# Reading an antibody interface on a helix-turn-helix domain

The target is a bacterial HTH cro/C1-type domain-containing protein: MKNLRLKAARARCDLSQQALADRVGVTRQTISAIEKGDYNPTINLCLAICHALNVTLNDLFWDEQEN

The starting binder is an antibody Fv: VH: QVQLVQSGAEVKKPGSSVKVSCKASGGTLSGYSIHWVRQAPGQGLEWMGIIAVSYDDTYYNQRFKGRVTITADESTSTAYMELSSLRSEDTAVYYCARGGGGGSRSTQLGVWGQGTLVTVSS VL: DIVMTQTPLSLSVTPGQPASISCRSSQSLLDDDGDTALHWYLQKPGQSPQLLIYEASNRFSGVPDRFSGSGSGTDFTLKISRVEAEDVGVYYCMQDMTLPVTFGQGTKLEIK

Predicted starting complex, target first:
Amino acid sequence: MKNLRLKAARARCDLSQQALADRVGVTRQTISAIEKGDYNPTINLCLAICHALNVTLNDLFWDEQEN
Amino acid sequence: QVQLVQSGAEVKKPGSSVKVSCKASGGTLSGYSIHWVRQAPGQGLEWMGIIAVSYDDTYYNQRFKGRVTITADESTSTAYMELSSLRSEDTAVYYCARGGGGGSRSTQLGVWGQGTLVTVSS
Amino acid sequence: DIVMTQTPLSLSVTPGQPASISCRSSQSLLDDDGDTALHWYLQKPGQSPQLLIYEASNRFSGVPDRFSGSGSGTDFTLKISRVEAEDVGVYYCMQDMTLPVTFGQGTKLEIK
């Protein structure tokens, strides 16, 4: 499942996939794969992304049900 | 100048496993991603997977999913690729590669290991 | 997966003559920074691949200026203005726009 919240949070920070990857210390392709829902990143990578975007794990990675 | 030094050639029987090592010399793997690429005799390059070393975060080519495991040990600056359930078509040279600069500037693979020949025969 | 198609698969070139290798991708390789996720490698006989051109047109450190890359979107070209004996080997294009990373089939360059 695509992670539209990560994409939106990155866009709010005016960061490209490459710029976020540089700040976190991964490749652009890793960020792209996370946004596309192609794999489950490790918790340490998720935390690094959250810190780079100044958000919480819940903001990006919590499975929410719509009301 | 960082160099990637791989373990030596191996001869394996079908059904067994192989684990190839890739050690960074004159540098580090911390903060970098390591890719594994193979090349069967007379054939082109085939990407196997990637590890973001500091996060132990992996992504595998679906073609190898279930048979390939990529790991790294930051304390020894060594990455590993293990391929299980070997078949004759897995005979290939296996390469590790790292991106060209600090800050994981992309998968533009600027540093390559020397390659490890794995021969699978009965 | 993004399919990379190289043409020709084989070249035989007289020393001092130009060479041109084409690479086509099944999807656009333009990322959201406006950079192109297309790279060129040379594998000389008996050696590991070595990076020549990154992001379609940038020469990697130590690569002679007789090598140039161009193209955008889905069509890319590697040019060698004057082929030298040391340029023999197999040339690969590679995309890293999406995982899995994929390579073209390779173009073998030989000296005539």
């Amino acid at each position: 499942m695509k992670n539209l919240r990560l994409k939106a949070a990155r866009a709010r920070c005016d960061l490209s996939q490459q710029a976020l990857a540089d700040r976190v210390g991964v490749t652009r392709q890793t960020i792209s794969a996370i946004e596309k829902g192609d794999y489950n990143p490790t918790i340490n990578l998720c935390l690094a992304i959250c810190h780079a975007l100044n958000v919480t794990l819940n903001d990006l990675f919590w499975d929410e049900q719509e009301n | 100048q960082v160099q990637l030094v791989q373990s030596g050639a191996e001869v394996k029987k079908p059904g067994s496993s192989v684990k190839v090592s890739c050690k960074a010399s004159g540098g580090t793997l911390s903060g970098y991603s390591i890719h594994w690429v193979r090349q069967a005799p007379g054939q082109g390059l085939e990407w196997m997977g990637i590890i973001a070393v500091s996060y132990d975060d992996t992504y595998y080519n679906q073609r190898f999913k279930g048979r390939v495991t990529i790991t790294a040990d930051e304390s020894t600056s060594t990455a590993y690729m293990e391929l299980s359930s070997l078949r004759s078509e897995d005979t290939a040279v296996y390469y590790c590669a790292r991106g060209g600069g600090g800050g994981s500037r992309s998968t533009q693979l600027g540093v390559w290991g020397q390659g490890t020949l794995v021969t699978v025969s009965s | 997966d993004i399919v990379m198609t190289q043409t020709p698969l084989s070249l035989s070139v007289t020393p001092g003559q130009p060479a041109s290798i084409s690479c086509r991708s099944s999807q656009s390789l333009l990322d959201d920074d406006g950079d192109t996720a297309l790279h060129w490698y040379l594998q000389k006989p008996g050696q590991s691949p070595q990076l020549l051109i990154y992001e379609a047109s940038n020469r990697f450190s130590g690569v002679p200026d007789r090598f140039s890359g161009s193209g955008s979107g889905t069509d890319f070209t590697l040019k060698i203005s004057r082929v030298e004996a040391e340029d023999v080997g197999v040339y690969y294009c590679m995309q890293d726009m999406t995982l899995p990373v994929t390579f073209g089939q390779g173009t073998k360059l030989e000296i005539k």

Binder residues carry H: for the heavy chain or L: for the light chain, and target residues have no prefix. Numbering runs sequentially along each chain.

In the starting model, CDR-H2 sets H:Y55 against a largely nonpolar patch of V24, V26, N44, L45 and A48, while H:D57 meets the loop bearing Y39 and T42. CDR-H3 reaches T27. On the light chain, the aspartates of CDR-L1 face R10, S16, Q17 and R28, and CDR-L3 lies along R28 and Q29.

All structures and outcomes here are computed, with each change judged from a predicted interface and nothing measured. Every mutant is compared with the baseline, the best design up to that point.

## Around V24, V26 and T27

Consider H:S33Y with H:T58Q, where the serine grazes T27 and the threonine grazes Y39. Does the pair raise, lower or preserve predicted binding?

Prediction: It lowers it. The mutant cannot be placed reliably on the target. Tyrosine may be too bulky beside T27, though either substitution could be responsible.

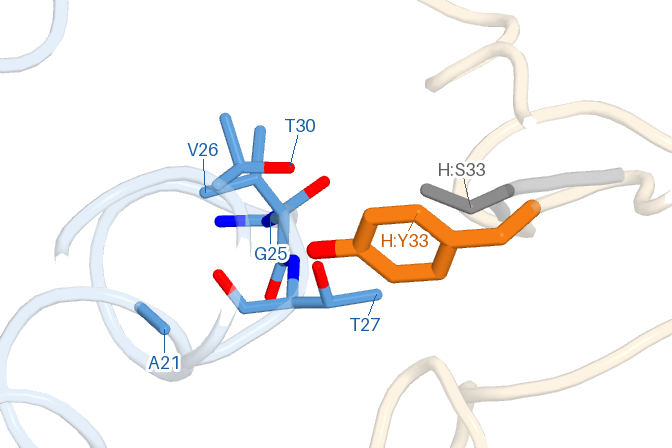
H:S33Y overlaid on the baseline pose near V26, T27 and T30, with the old side chain gray, the new one orange and target residues blue. Each close-up shows one of several predicted models, with close polar atoms joined by dashes; the discussion ignores those that don't recur across predictions.

H:G99D replaces a glycine with no lasting contact, and L:A37V an alanine that brushes R28. Which is expected to bind more tightly, mutant or baseline?

Prediction: The mutant, which becomes the baseline. H:D99 now rests against T27, while L:V37 still only brushes R28. The added contact plausibly outweighs the loss of H:T107's contact with T27 and of a hydrogen bond from L:D96 to Q29, but the valine may also contribute.

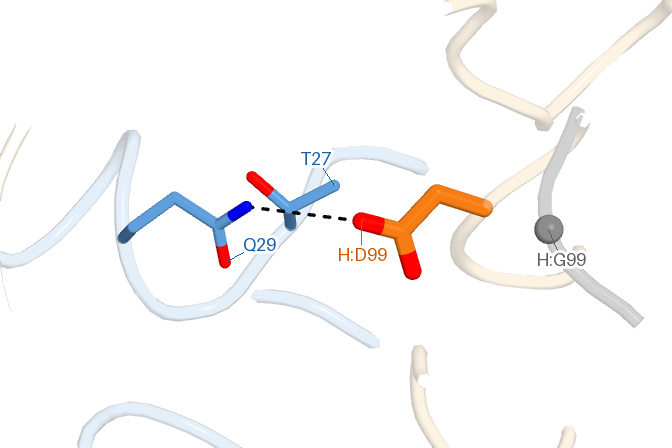
H:G99D beside T27 and Q29.

H:Y55 covers the nonpolar patch and hydrogen-bonds to the V24 backbone, while L:D96 touches Q29 and bonds to R28 through its own backbone. Where does H:Y55F with L:D96Y land relative to the baseline?

Prediction: Far below it, with no trustworthy binding geometry. Phenylalanine keeps the ring but lacks the hydroxyl, which suggests that the bond to V24 matters. The new light-chain tyrosine could also crowd Q29.

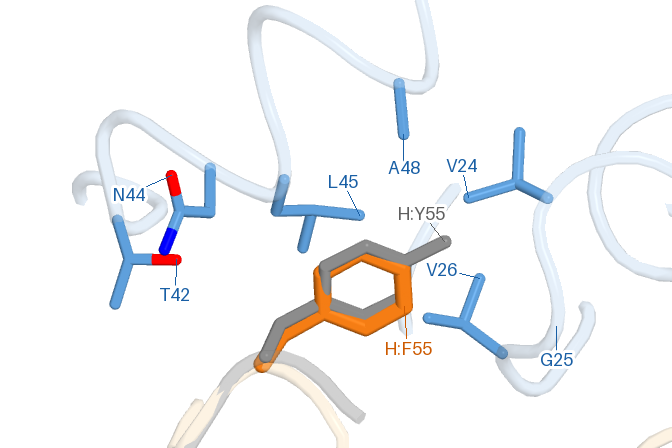
H:Y55F among V24, V26, N44, L45 and A48.

H:S33H and H:T58K change residues that skim V26 and T27, and Y39, respectively. Is the modelled result a stronger binder, a weaker binder or no change?

Prediction: A much weaker binder, whose position on the target is uncertain. Crowding at H:33 is again plausible, although the added lysine charge is another candidate.

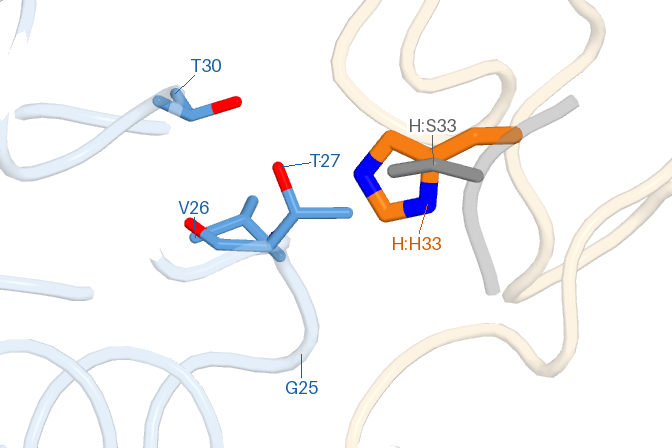
H:S33H near G25, V26, T27 and T30.

## CDR-H3 and the light-chain loops

Take H:G102P with H:R105Q. Both original residues lightly touch D22, and the arginine also reaches Q18. Does computed binding rise, fall or hold?

Prediction: It falls. Neither new residue keeps a steady contact, and H:Y55 loses its backbone hydrogen bond to T42. Proline may restrict the loop, or removing a positive charge near acidic D22 may cost some attraction.

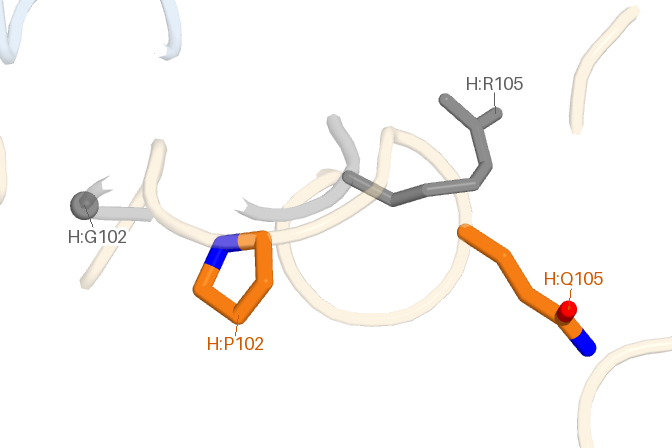
H:R105Q and H:G102P, with the earlier binder overlaid on the new pose.

L:M97I alters a residue whose backbone bonds to R28, and L:V101I one at the fringe of Q29. Is the mutant or the baseline predicted to hold the target more tightly?

Prediction: Neither; they look equivalent, so the baseline stays. L:I97 loses the backbone bond and L:D31 slips off R28, but L:D96 gains a salt bridge to that arginine. These shifts may roughly cancel.

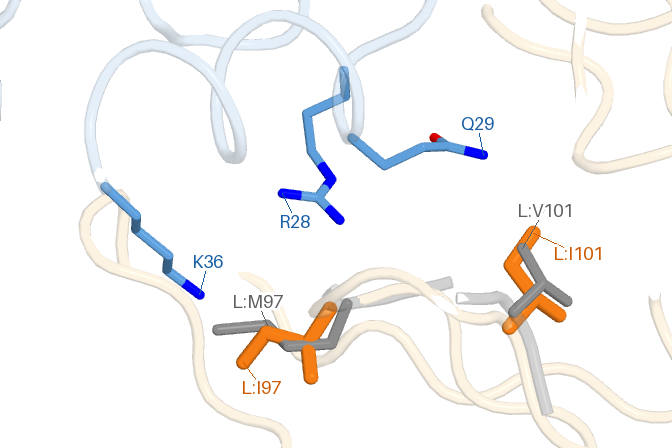
L:M97I and L:V101I near R28, Q29 and K36.

H:T107 now just grazes Q18, while L:D32 forms a salt bridge with R10 and leans on Q17. Where does H:T107A with L:D32N rank against the baseline?

Prediction: Far below it. No dependable complex emerges. Asparagine has nearly the shape of aspartate but no charge, so it may suit this partly basic surface less well. An effect of the alanine cannot be excluded.

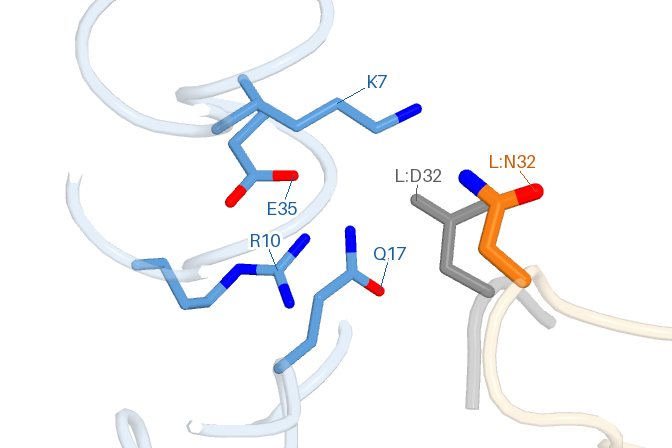
L:D32N overlaid on the baseline pose near K7, R10, Q17 and E35.

L:D33P and L:L99T replace residues lying against S16 and Q29, respectively. Which bin fits the modelled binding: stronger, weaker or unchanged?

Prediction: Weaker. L:P33 still meets S16, and L:T99 keeps Q29 while adding contact with A33 and hydrogen bonds to K36. Further contacts appear elsewhere, so the contacts do not explain the decline.

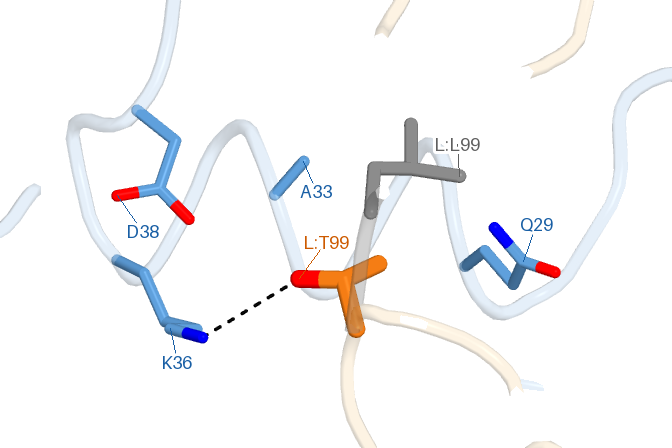
L:L99T with Q29, A33, K36 and D38.

## CDR-H2 and its light-chain partners

Consider H:I50S, at a residue just within reach of T27, with H:Y55Q, at the tyrosine covering the nonpolar patch. Is predicted binding raised, lowered or preserved?

Prediction: Sharply lowered, leaving no reliable placement. Glutamine can form hydrogen bonds but offers V26 and L45 no broad ring, a likely cost. The small serine may also remove support beneath the loop.

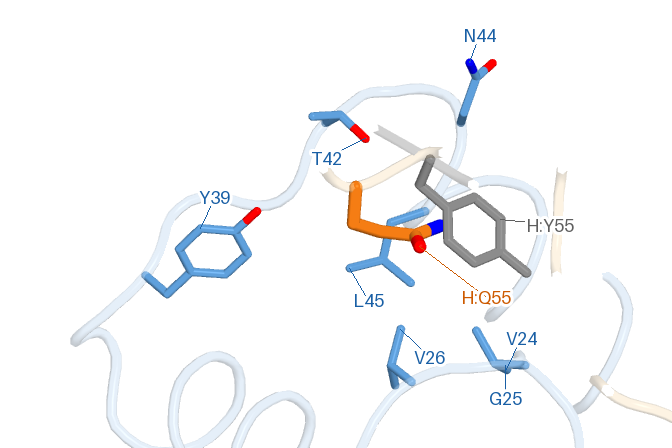
H:Y55Q near V24, V26, T42, N44 and L45.

H:D56G removes a side chain that skims T42, and L:M97L changes a residue whose backbone bonds to R28. Which has the tighter computed binding, mutant or baseline?

Prediction: The mutant, and both substitutions carry forward. L:L97 keeps the R28 bond, H:G56 has no steady contact, and H:Y55 loses its backbone bond to T42, which therefore looks dispensable. No new contact accounts for the gain, though glycine might ease the turn between H:Y55 and H:D57.

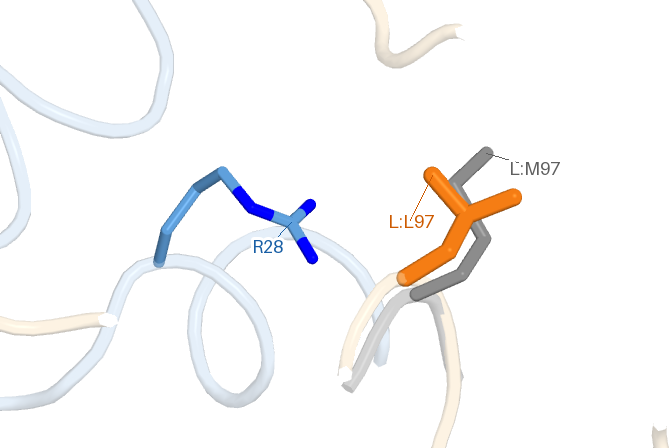
L:M97L beside R28.

H:S54D and L:P100Q both replace residues with no consistent target contact. Where does this mutant land relative to the baseline?

Prediction: Far above it, making it the new baseline. Neither new residue engages the target steadily. Instead, L:D33 trades its hydrogen bond to S16 for contact with Q17 and a bond to the Q18 backbone, L:L99 reaches T30, and H:Y59 eases away from Y39. The benefit seems indirect, perhaps through loop repositioning, and cannot be assigned to either substitution alone.

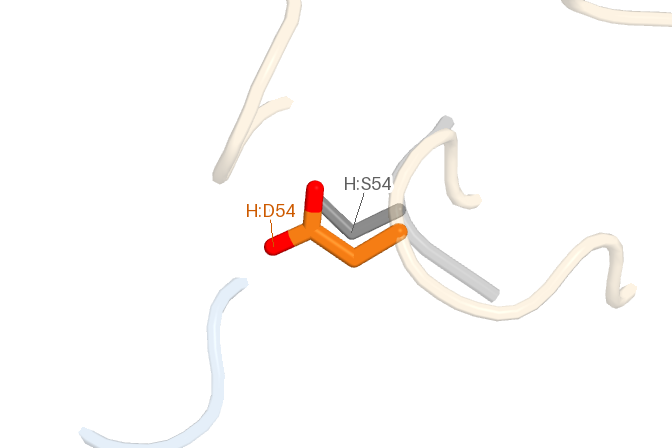
H:S54D, with no target residue close enough to draw.

H:Y55 still covers its patch and bonds to V24, while L:D33 bonds to the backbones of Q17 and Q18. Does H:Y55I with L:D33T give a stronger, weaker or unchanged binder in the model?

Prediction: A much weaker one, without a credible docked arrangement. Isoleucine lacks both ring and hydroxyl, and threonine lacks the carboxylate, so both sides of the interface may suffer.

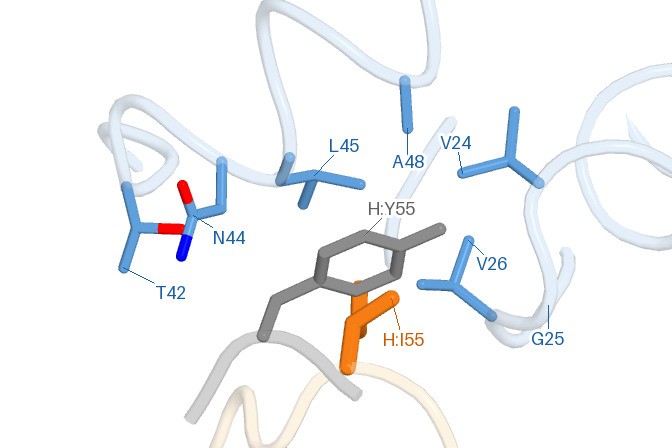
H:Y55I among V24, V26, N44, L45 and A48.

## The T27, Y39 and Q17 surfaces

Take H:T58V, at a residue brushing Y39, with H:D99H, at one resting on T27. Does expected binding rise, fall or hold?

Prediction: It holds, and the baseline is kept. Both new residues reproduce the old contacts. This suggests that touching T27 does not require a negative charge, and that H:58 tolerates a side chain shaped like threonine.

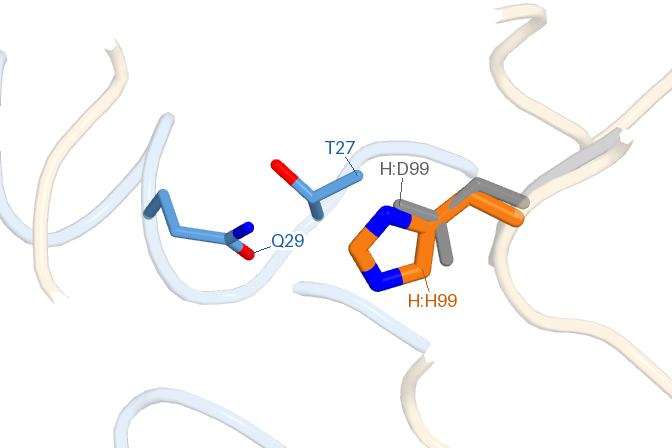
H:D99H beside T27 and Q29.

H:Y59 now only skims D38 and Y39, and L:L97 bonds to R28 through its backbone. Compare H:Y59R plus L:L97Y with the baseline: which is predicted to bind more tightly?

Prediction: The baseline, by a wide margin. H:R59 bonds to T27 and T30 and touches Y39, and L:Y97 keeps the R28 bond. However, L:D32 loses its packing against Q17 and L:L99 leaves T30, hinting that the new side chains disturb the light chain's fit.

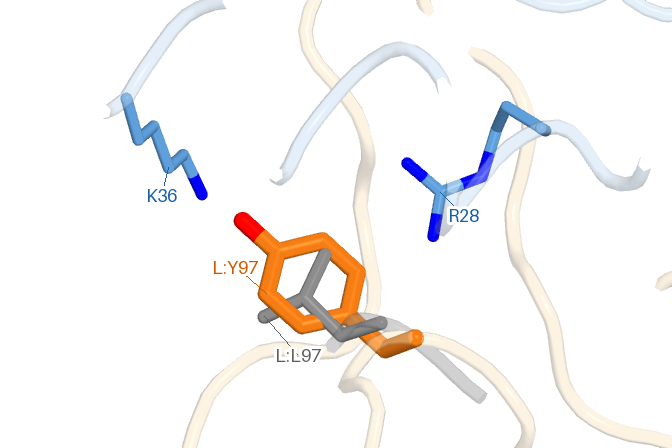
L:L97Y near R28 and K36.

H:S33K replaces the serine at the edge of V26 and T27, and H:R105N an arginine now lying against Q18. Where does the pair rank against the baseline?

Prediction: Far below it, with no well-defined complex. Tyrosine, histidine and lysine at H:33 all accompany declines, consistent with limited room there. Shortening H:R105 may also sacrifice the Q18 contact.

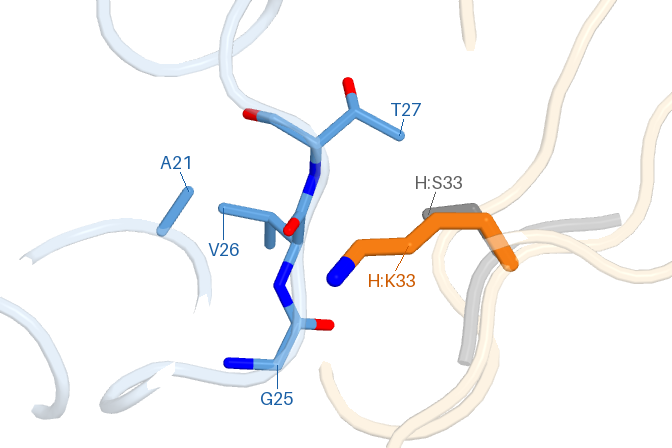
H:S33K overlaid on the baseline pose near A21, G25, V26 and T27.

H:D57 hydrogen-bonds to Y39 and to both the side chain and backbone of T42, while H:D99 touches T27. Is H:D57N with H:D99Q computed to be a stronger binder, a weaker binder or no different?

Prediction: A weaker binder. H:N57 keeps the side-chain bonds but loses the one to the T42 backbone. New bonds from H:Q99 to Q29 and from the H:T58 backbone to Y39 apparently fail to compensate. Aspartate, which accepts hydrogen bonds on both oxygens, probably fits this loop better.

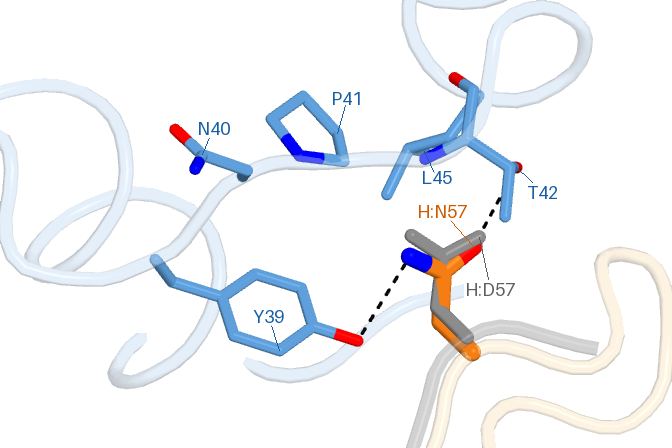
H:D57N with Y39, P41, T42 and L45.

Consider H:I50Y with L:D32N. The isoleucine grazes T27, and the aspartate now bonds to Q17 while sitting near the like-charged E35. Does the pair raise, lower or preserve predicted binding?

Prediction: It lowers it greatly. H:Y50 bonds to T27 and T30, but H:D99 and L:L99 lose their respective contacts with those threonines, as though displaced by the ring. L:N32 touches Q17 without the hydrogen bond. Both mutants containing L:D32N fare far worse, so the carboxylate may be valuable even without the R10 salt bridge.

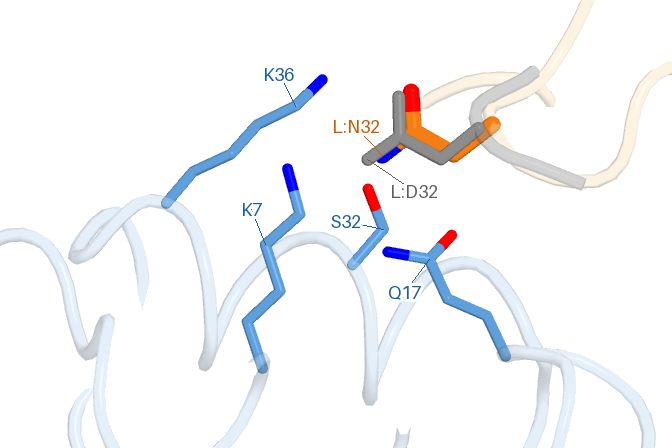
L:D32N near K7, Q17, S32 and K36.

## The whole interface

The best design overall carries H:S54D, H:D56G, H:G99D, L:A37V, L:M97L and L:P100Q. It ranks far above the start, and its interface is predicted with confidence.

Its sequence is: VH: QVQLVQSGAEVKKPGSSVKVSCKASGGTLSGYSIHWVRQAPGQGLEWMGIIAVDYGDTYYNQRFKGRVTITADESTSTAYMELSSLRSEDTAVYYCARDGGGGSRSTQLGVWGQGTLVTVSS VL: DIVMTQTPLSLSVTPGQPASISCRSSQSLLDDDGDTVLHWYLQKPGQSPQLLIYEASNRFSGVPDRFSGSGSGTDFTLKISRVEAEDVGVYYCMQDLTLQVTFGQGTKLEIK

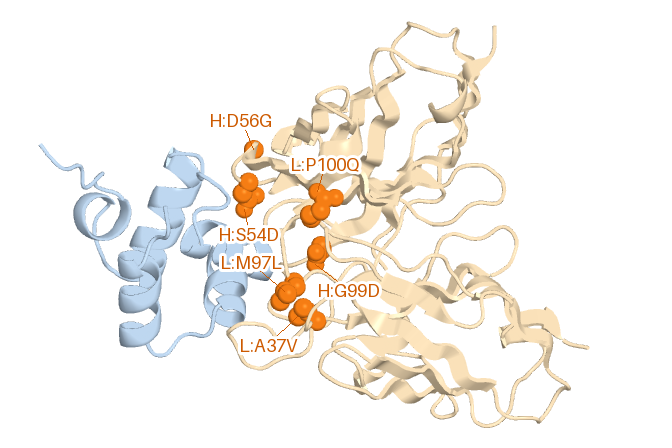
The final complex, with the target pale blue, the binder pale orange and side chains that differ from the start as orange spheres.

Because the substitutions come in pairs, preferences at single positions remain inferences. On the heavy chain, the predictions favor tyrosine at H:55, with a ring for the nonpolar patch and a hydroxyl for the V24 backbone, and aspartate at H:57 for Y39 and T42. At H:99, either aspartate or histidine can meet T27, while arginine at H:105 reaches Q18.

On the light chain, they favor an acidic CDR-L1, with L:D31 pairing with R28, L:D32 bonding to Q17, and L:D33 bonding to the Q17 and Q18 backbones. In CDR-L3, the backbones of L:D96 and L:L97 hold R28, and the nonpolar L:L99 lies across Q29, T30, A33 and Y39.

The predictions argue against enlarging H:S33, replacing H:Y55, putting serine or tyrosine at H:50, or neutralizing the aspartates at H:57, L:32 and L:33. Extra hydrogen bonds alone are a poor guide. What they favor is keeping the central side chains and varying nearby loop positions whose own side chains make little contact with the target.